The starting design is a 74-residue helical minibinder that lays its second and third helices against a surface made mostly of strands on the chemotaxis protein CheW from Candidatus Woesearchaeota archaeon. All structures and binding effects described here are computed, and none has been measured.

Target sequence: MDEDQLIIFKLGEEEFGVSIQDVREIITVPEITKIPDVEDYVLGIINLRDKIISIIDIEKKLKLLPDMNTKEKRIIIVEIQGEEIGILVDSCNQVLRLDGKSIDNAPETIIKKIGAGFIKGVGKVEDRLIILLDMEMLLGDHIITVSNNDKPISQKKVSKKTKKSDNKK

Starting binder sequence: NYSKKEIEEIKQFLRDLKSQLKERFPDKEGDDNYKLIMELMSDMLENIDKMTSEQIENQLEFILFQIRGFIERQ

Here is the predicted structure of the unmutated complex.
């Protein structure tokens, strides 16, 4: 039987899982540098070993109620498409093994709450239900890269300069 | 299901890890991530006799994952 190890985290009272192979590290919440003119669920950026990593508030992105207890909050650094993104979670203190055949379709109540497009399924471990998020669907449009073929921040600023130069011609 | 001897070996492994981290990072005792890792190991040492084999294995993996991340950040 194939087993997959999941990093377990909480958003509110719900337990969520992500494959340990997709997680680079889990850290306490450092000082986050705010970015102007971004979606409200983008908390900002951090500098981690000379890499700029975007930090996403998953509760806000999923339109869940925030947990006001900040002591247990963690940032999970996930790797998506070779790039690192941080997600803010209410707690993260556990690994669980999940048999791949124990993954079922998500119940309708969870789908209504979260949205079907963000859910891979629901895993059962003993008496616990673990919601498996599709991290690529959830985070794929928030990749900040300096080595990516697409340079969204650089393109934004360069496009302004290029248009200014073209006006002189 | 771990034997009493195997439980003592796991306890000693955790004690050795705590010692190695203290020796390697003497200036990090105030770091929140360092404190978290030390607390995870201390809590496991206190409770391992009450844990199932699956709980032990899962908690070891989490602790080692956290230590790897801490070391790589240094």
């Amino acid at each position: 039987m194939d087993e997959d190890q999941l990093i377990i985290f909480k958003l509110g009272e719900e337990e969520f899982g992500v494959s340990i192979q997709d997680v680079r590290e889990i850290i306490t919440v450092p000082e986050i540098t705010k970015i102007p003119d971004v979606e409200d669920y983008v908390l900002g950026i951090i500098n981690l070993r000379d890499k700029i990593i975007s930090i996403i508030d998953i509760e806000k992105k999923l339109k869940l109620l925030p947990d006001m207890n900040t002591k247990e909050k963690r940032i999970i650094i996930v790797e998506i498409q070779g790039e690192e993104i941080g997600i803010l979670v209410d707690s993260c203190n556990q690994v669980l093994r999940l048999d791949g055949k124990s993954i079922d379709n998500a119940p309708e109540t969870i789908i209504k709450k979260i949205g079907a497009g963000f859910i891979k399924g629901v895993g059962k471990v003993e008496d616990r239900l673990i919601i498996l998020l599709d991290m690529e669907m959830l985070l794929g449009d928030h990749i900040i890269t300096v080595s990516n073929n697409d340079k969204p921040i650089s393109q934004k600023k360069v496009s302004k300069k290029t248009k200014k130069s073209d006006n002189k011609k | 299901n771990y034997s009493k001897k195997e439980i003592e070996e796991i306890k000693q492994f955790l004690r050795d890890l705590k010692s190695q981290l203290k020796e390697r990072f003497p200036d990090k005792e105030g770091d929140d991530n360092y404190k978290l890792i030390m607390e995870l190991m201390s809590d496991m040492l206190e409770n391992i006799d009450k844990m199932t084999s699956e709980q032990i294995e899962n908690q070891l993996e989490f602790i080692l994952f956290q230590i790897r991340g801490f070391i790589e950040r240094q």

On binder helix 3, Phe65 sits among the target's Ile7, Ile20, Val23, Glu25 and Ile26. The binder's Phe62 lies along target residues Cys92 to Val95, and its Arg73 forms a salt bridge with the target's Glu25. On helix 2, Asp32 and Asn33 meet the target around Thr28, while Leu36 rests against the target's Arg74. Each variant swaps binder residues in the incumbent, the best design so far.

## Phe65→Trp

Phe65→Trp is expected to help, and the variant becomes the incumbent. The new ring keeps the target's Ile7, Ile20, Val23 and Ile26 as neighbours and gives up Glu25. The larger indole plausibly fills this hydrophobic patch more fully. Elsewhere, the binder's Asp31 gains a salt bridge to the target's Arg49, and hydrogen bonding to the target's Thr28 shifts from binder Asn33 to Asp32.

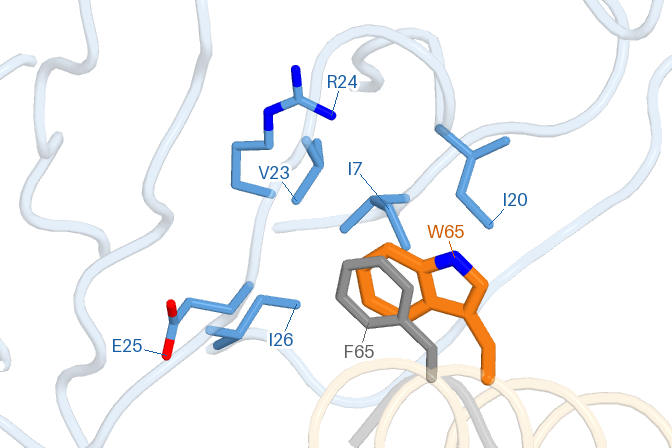
Phe65→Trp, with the old side chain in gray, the new one in orange, and target residues including Ile7, Ile20, Val23 and Ile26 in blue. Here and below, any dashes link polar atoms that lie close in one sampled model; a bond that most other predictions lack is treated as absent in the text.

## Asp43→Tyr

With Asp43→Tyr, computed binding goes down sharply. The aspartate on helix 2 lies near the target's Glu72, so removing its charge might seem to relieve a repulsion. Yet the variant has no reliable placement on the target, and the contacts do not explain why. Asp43 stays.

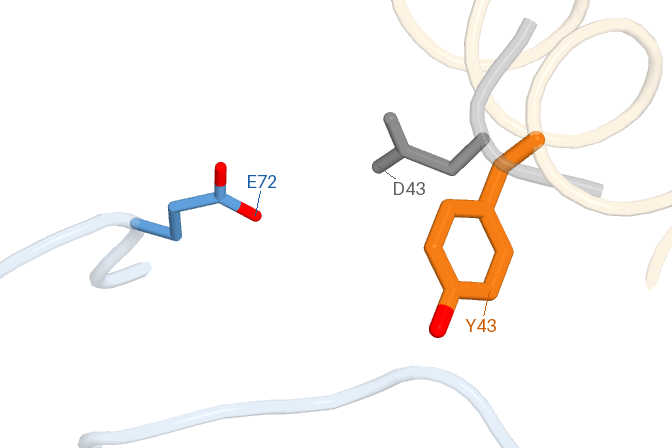
Asp43→Tyr beside the target's Glu72.

## Phe62→Ser

The Phe62→Ser variant is expected to be a much weaker binder and is set aside. In the incumbent, the ring spans the target's Ile7, Ile26 and Cys92 to Val95. With serine, the binder finds no dependable pose, probably because a small polar side chain cannot cover that surface.

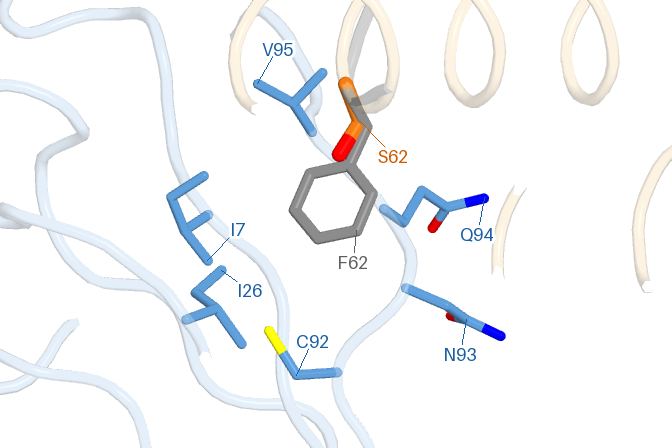
Phe62→Ser, laid onto the incumbent's pose, with the target's Ile7, Ile26 and Cys92 to Val95.

## Glu61→Asp

Glu61→Asp leaves computed binding about the same, so the incumbent stands. Glutamate on helix 3 hydrogen-bonds to the target's Gln5, touches Val95 and pairs with Arg97. The shorter aspartate keeps that salt bridge and trades the other contacts for one with the target's Met1. Either acid appears to serve.

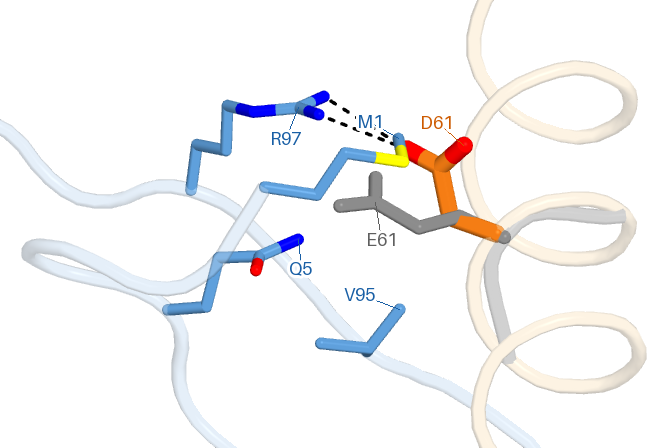
Glu61→Asp with the target's Met1, Gln5, Val95 and Arg97.

## Arg73→Glu

Arg73→Glu is expected to hurt badly and is not kept. Arginine pairs with the target's Glu25 and hydrogen-bonds to the backbone of its Arg24, although the target's like-charged Arg49 is also close. With the charge reversed, the pose becomes uncertain. A likely cause is that attraction to Glu25 turns into repulsion.

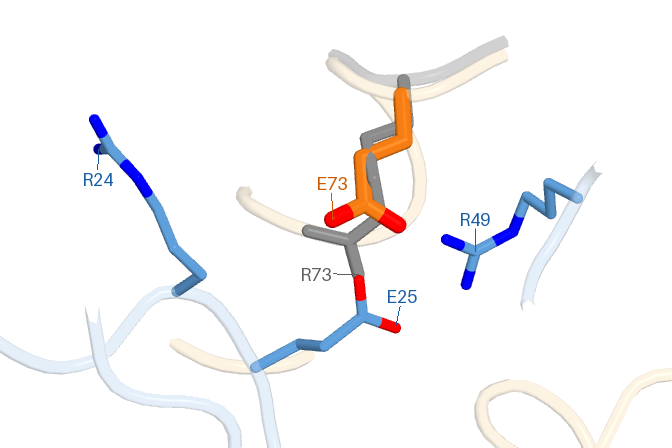
Arg73→Glu, laid onto the incumbent's pose, near the target's Arg24, Glu25 and Arg49.

## Glu61→Ala

Computed binding falls steeply with Glu61→Ala, and glutamate stays. Alanine cannot supply the hydrogen bond to the target's Gln5 or the salt bridge to its Arg97, and no convincing complex emerges. Since aspartate is tolerated, the carboxylate seems to matter more than its exact reach.

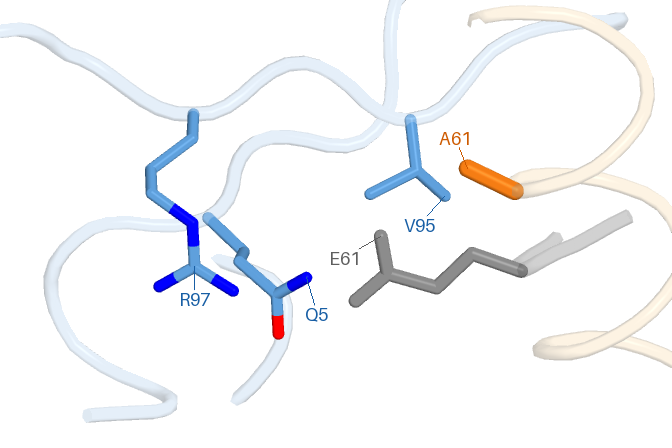
Glu61→Ala with the target's Gln5, Val95 and Arg97.

## Arg73→Ala

Arg73→Ala is expected to give a far weaker binder, leaving the incumbent in place. The side chain that pairs with the target's Glu25 is gone, and the binder cannot be placed with confidence. Alanine adds no repulsion, which suggests that losing arginine's own interactions is costly enough.

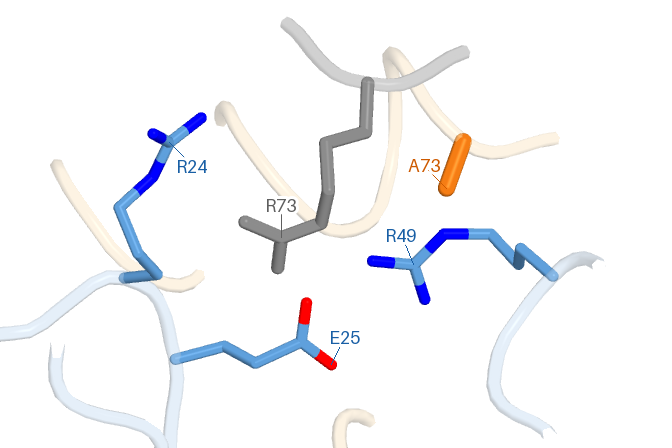
Arg73→Ala near the target's Arg24, Glu25 and Arg49.

## Asp32→Phe

With Asp32→Phe, computed binding goes down, and the swap is dropped. Aspartate lies against the target's Ile27 and Pro30 and hydrogen-bonds to Thr28 through both backbone and side chain. The variant docks differently, with phenylalanine against the target's Arg74, Cys92 and Asn93. A bulky nonpolar ring may be a poor match for the original polar junction.

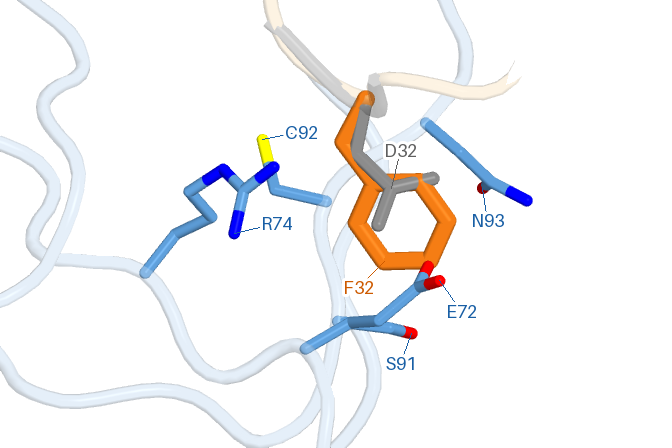
Asp32→Phe, with the old binder laid onto the new pose, near target residues including Arg74, Cys92 and Asn93.

## Glu54→Met + Gln66→Asn

The Glu54→Met + Gln66→Asn variant is expected to be a much stronger binder, and both helix 3 swaps enter the incumbent. Glu54 sits near the target's negatively charged Glu126, whereas neutral methionine rests against it, plausibly ending a repulsion. Asn66 only grazes the target's Ile26, which the longer glutamine contacts more fully. The binder's Asn58 also gains contact with the target's Gln94 and Val95. Neither swap is tried alone, so the credit cannot be divided.

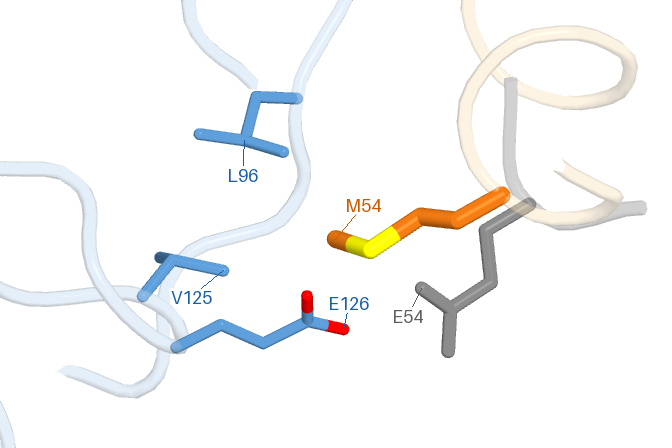
Glu54→Met with the target's Leu96, Val125 and Glu126.

## Asn33→Phe

Asn33→Phe sends computed binding far down and is discarded. Asparagine hydrogen-bonds to the backbone of the target's Ile26. Phenylalanine has no polar group to do so and leans on the target's Glu25 instead. The salt bridge from binder Asp31 to target Arg49 also disappears, so the cost may extend beyond the one bond.

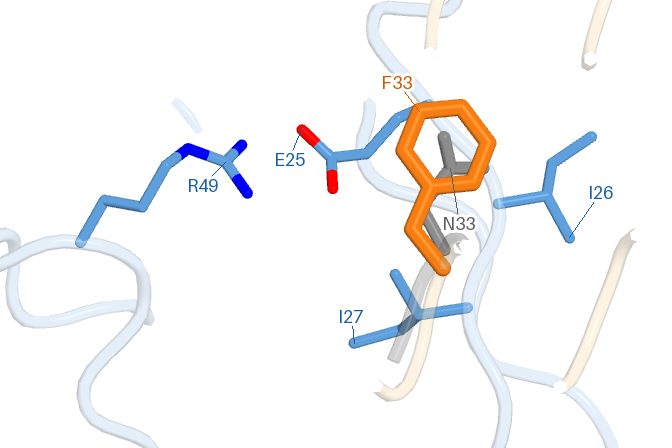
Asn33→Phe with the target's Glu25, Ile26, Ile27 and Arg49.

## Leu36→Ile

Leu36→Ile is expected to hurt, so leucine remains. Both side chains touch the target's Ile26, Ile27 and Arg74, and isoleucine adds Thr28. However, the binder's Asp32 loses a backbone hydrogen bond to that threonine. Isoleucine branches closer to the main chain, which may disturb the local fit even as it touches more of the target.

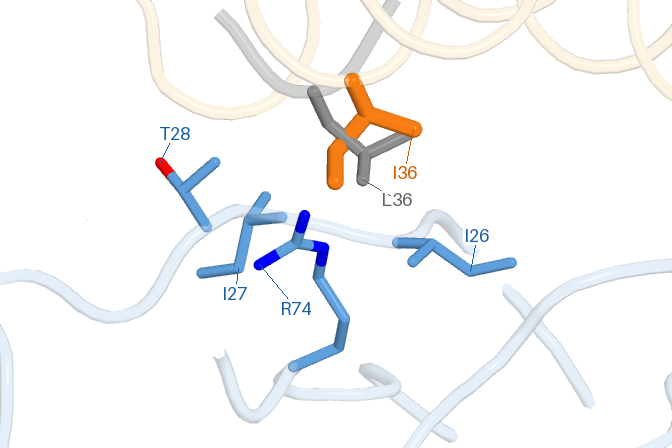
Leu36→Ile among the target's Ile26, Ile27, Thr28 and Arg74.

## Leu40→Thr

Computed binding goes up with Leu40→Thr, making this variant the incumbent. Leucine on helix 2 contacts the target's Asn93, while threonine merely brushes Asn93 and Arg74. The binder's Met54 now reaches the target's Val125, and binder Phe62 loses touch with target Ile7. A smaller polar residue may suit these polar neighbours, though the contacts offer no clear explanation.

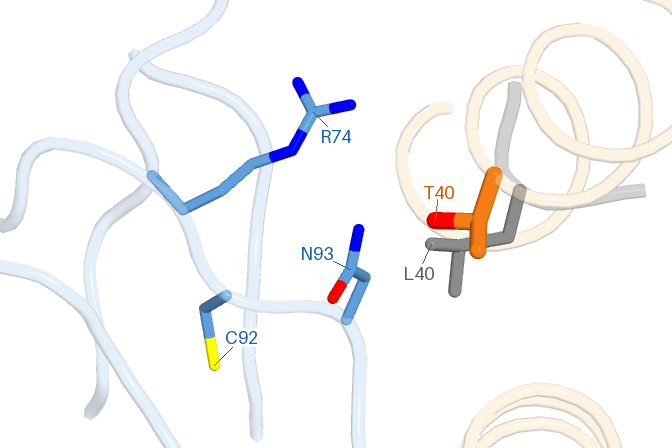
Leu40→Thr near the target's Arg74, Cys92 and Asn93.

## Glu29→Lys

Glu29→Lys is expected to make little difference and is not adopted. Neither residue keeps a lasting contact with the target from this loop position, which probably explains why even a charge reversal is tolerated.

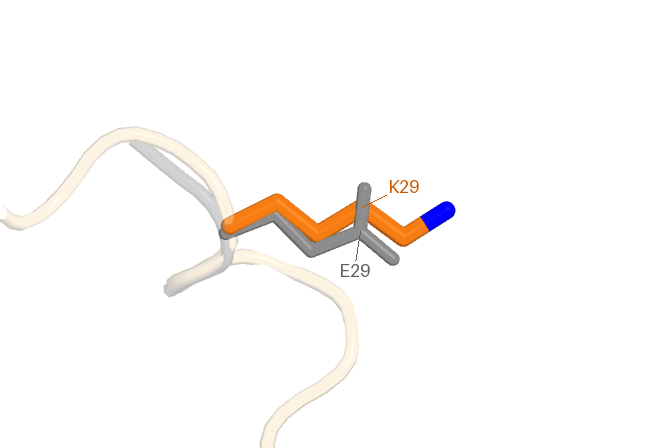
Glu29→Lys, with no target residue close enough to be drawn.

## Leu36→Asp

The Leu36→Asp variant is expected to be a much weaker binder, and the incumbent holds. Aspartate forms a salt bridge with the target's Arg74 and touches Thr28, but abandons Ile26 and Ile27. Binder Asp32 loses its backbone pairing with target Thr28, and binder Asp31 its bridge to target Arg49. The new charge pair apparently cannot replace leucine's hydrophobic fit.

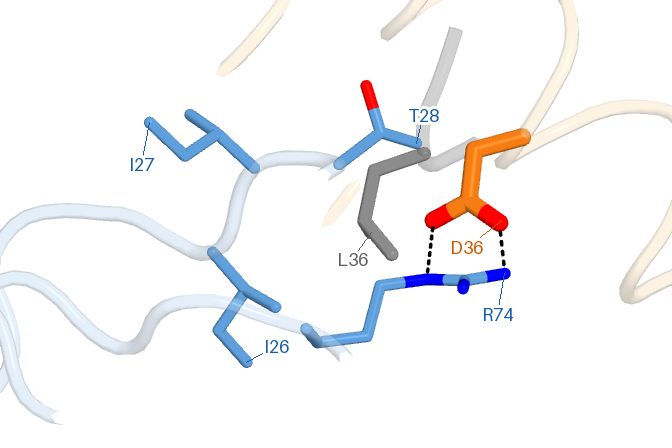
Leu36→Asp among the target's Ile26, Ile27, Thr28 and Arg74.

## Asp32→Phe + Phe62→Leu

Together, Asp32→Phe + Phe62→Leu lower computed binding greatly, and neither is kept. In the incumbent, Asp32 bonds to the target's Thr28, and Phe62 covers the target's Ile26 and Cys92 to Val95. Neither replacement holds a consistent contact, and binder Asn58 loses its backbone hydrogen bond to target Val95. Both helices seem to lose their footing.

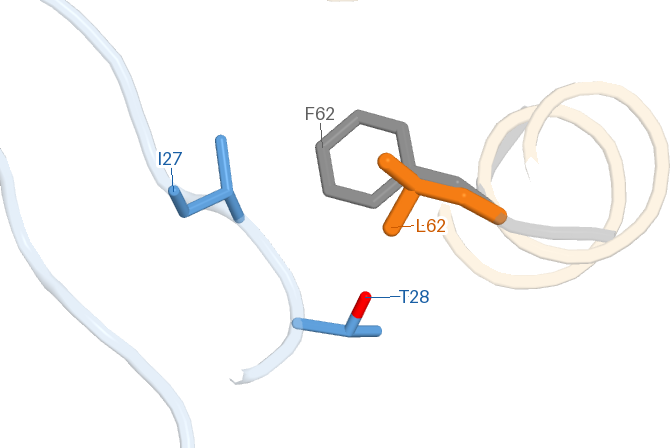
Phe62→Leu, with the old binder laid onto the new pose, and the target's Ile27 and Thr28.

## Glu39→Asp + Phe62→Trp

Glu39→Asp + Phe62→Trp is expected to hurt severely, so the pair is set aside. Glu39 on helix 2 forms a salt bridge with the target's Arg74, which the shorter aspartate scarcely reaches. Trp62 touches the same target residues as phenylalanine. The lost bridge, the bulkier ring or both could be responsible.

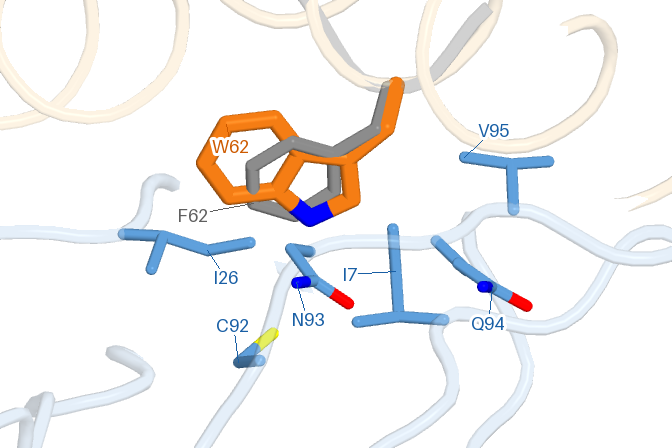
Phe62→Trp with the target's Ile7, Ile26 and Cys92 to Val95.

## Asp32→Asn + Phe62→Leu

Asp32→Asn + Phe62→Leu is expected to give a weaker binder and is not carried forward. Asparagine preserves the backbone bonds to the target's Thr28, and leucine keeps phenylalanine's neighbours while adding the target's Ile7, so the contacts leave the decline unexplained. The loss is milder than when Leu62 comes with Phe32, suggesting that binder position 32 prefers a small polar residue.

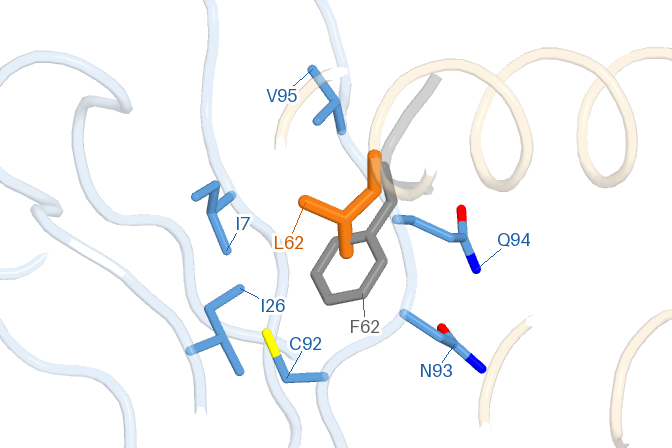
Phe62→Leu with the target's Ile7, Ile26 and Cys92 to Val95.

## Arg73→Asn

With Arg73→Asn, computed binding goes down, and arginine stays. The short, neutral amide makes only glancing contact with the target's Glu25 and Arg49. As with glutamate and alanine here, the missing salt bridge to Glu25 is a likely cause, although this loss is smaller.

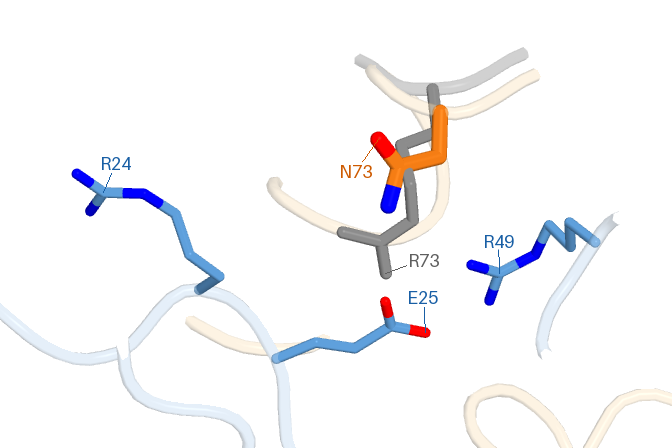
Arg73→Asn near the target's Arg24, Glu25 and Arg49.

## The resulting design

The best design carries Leu40→Thr + Glu54→Met + Phe65→Trp + Gln66→Asn. It is expected to be a much stronger binder than the starting design, and its interface is predicted with confidence.

Final binder sequence: NYSKKEIEEIKQFLRDLKSQLKERFPDKEGDDNYKLIMETMSDMLENIDKMTSMQIENQLEFILWNIRGFIERQ

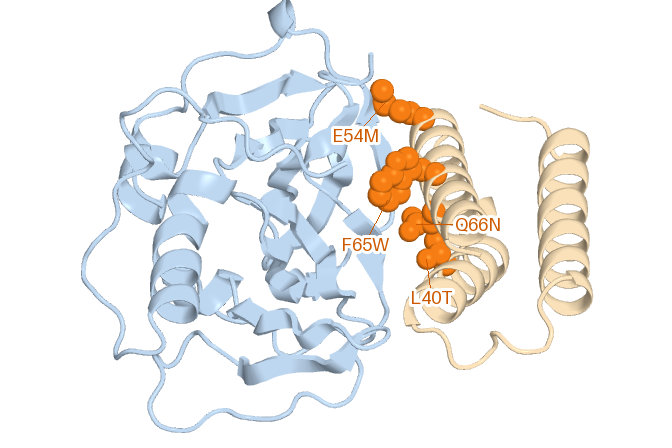
The whole final complex, with the target in pale blue, the binder in pale orange and the side chains that differ from the start as orange spheres.

## What this target wants

The predictions favor an aromatic core on binder helix 3, with tryptophan at 65 in the patch formed by the target's Ile7, Ile20, Val23 and Ile26, and phenylalanine at 62 along the target's Cys92 to Val95. Around this core they favor an acid at binder position 61, near the target's Gln5 and Arg97, and arginine at 73 to reach the target's Glu25. Methionine at 54, beside the target's Val125 and Glu126, is favored in combination with the binder's Asn66.

On helix 2, the predictions favor small polar residues at 32 and 33 that hydrogen-bond to the target's Thr28 and Ile26, leucine at 36, and threonine over leucine at 40. They also support keeping the binder's Asp43 and, less certainly, its Glu39, which pairs with the target's Arg74.

The swaps to avoid, by the same predictions, put aromatic rings at binder positions 32, 33 or 43, remove the charge at 61 or 73, or replace the hydrophobic side chain at 36 or 62 with a small polar one. Shape appears to count as well, since even isoleucine at 36 lowers computed binding.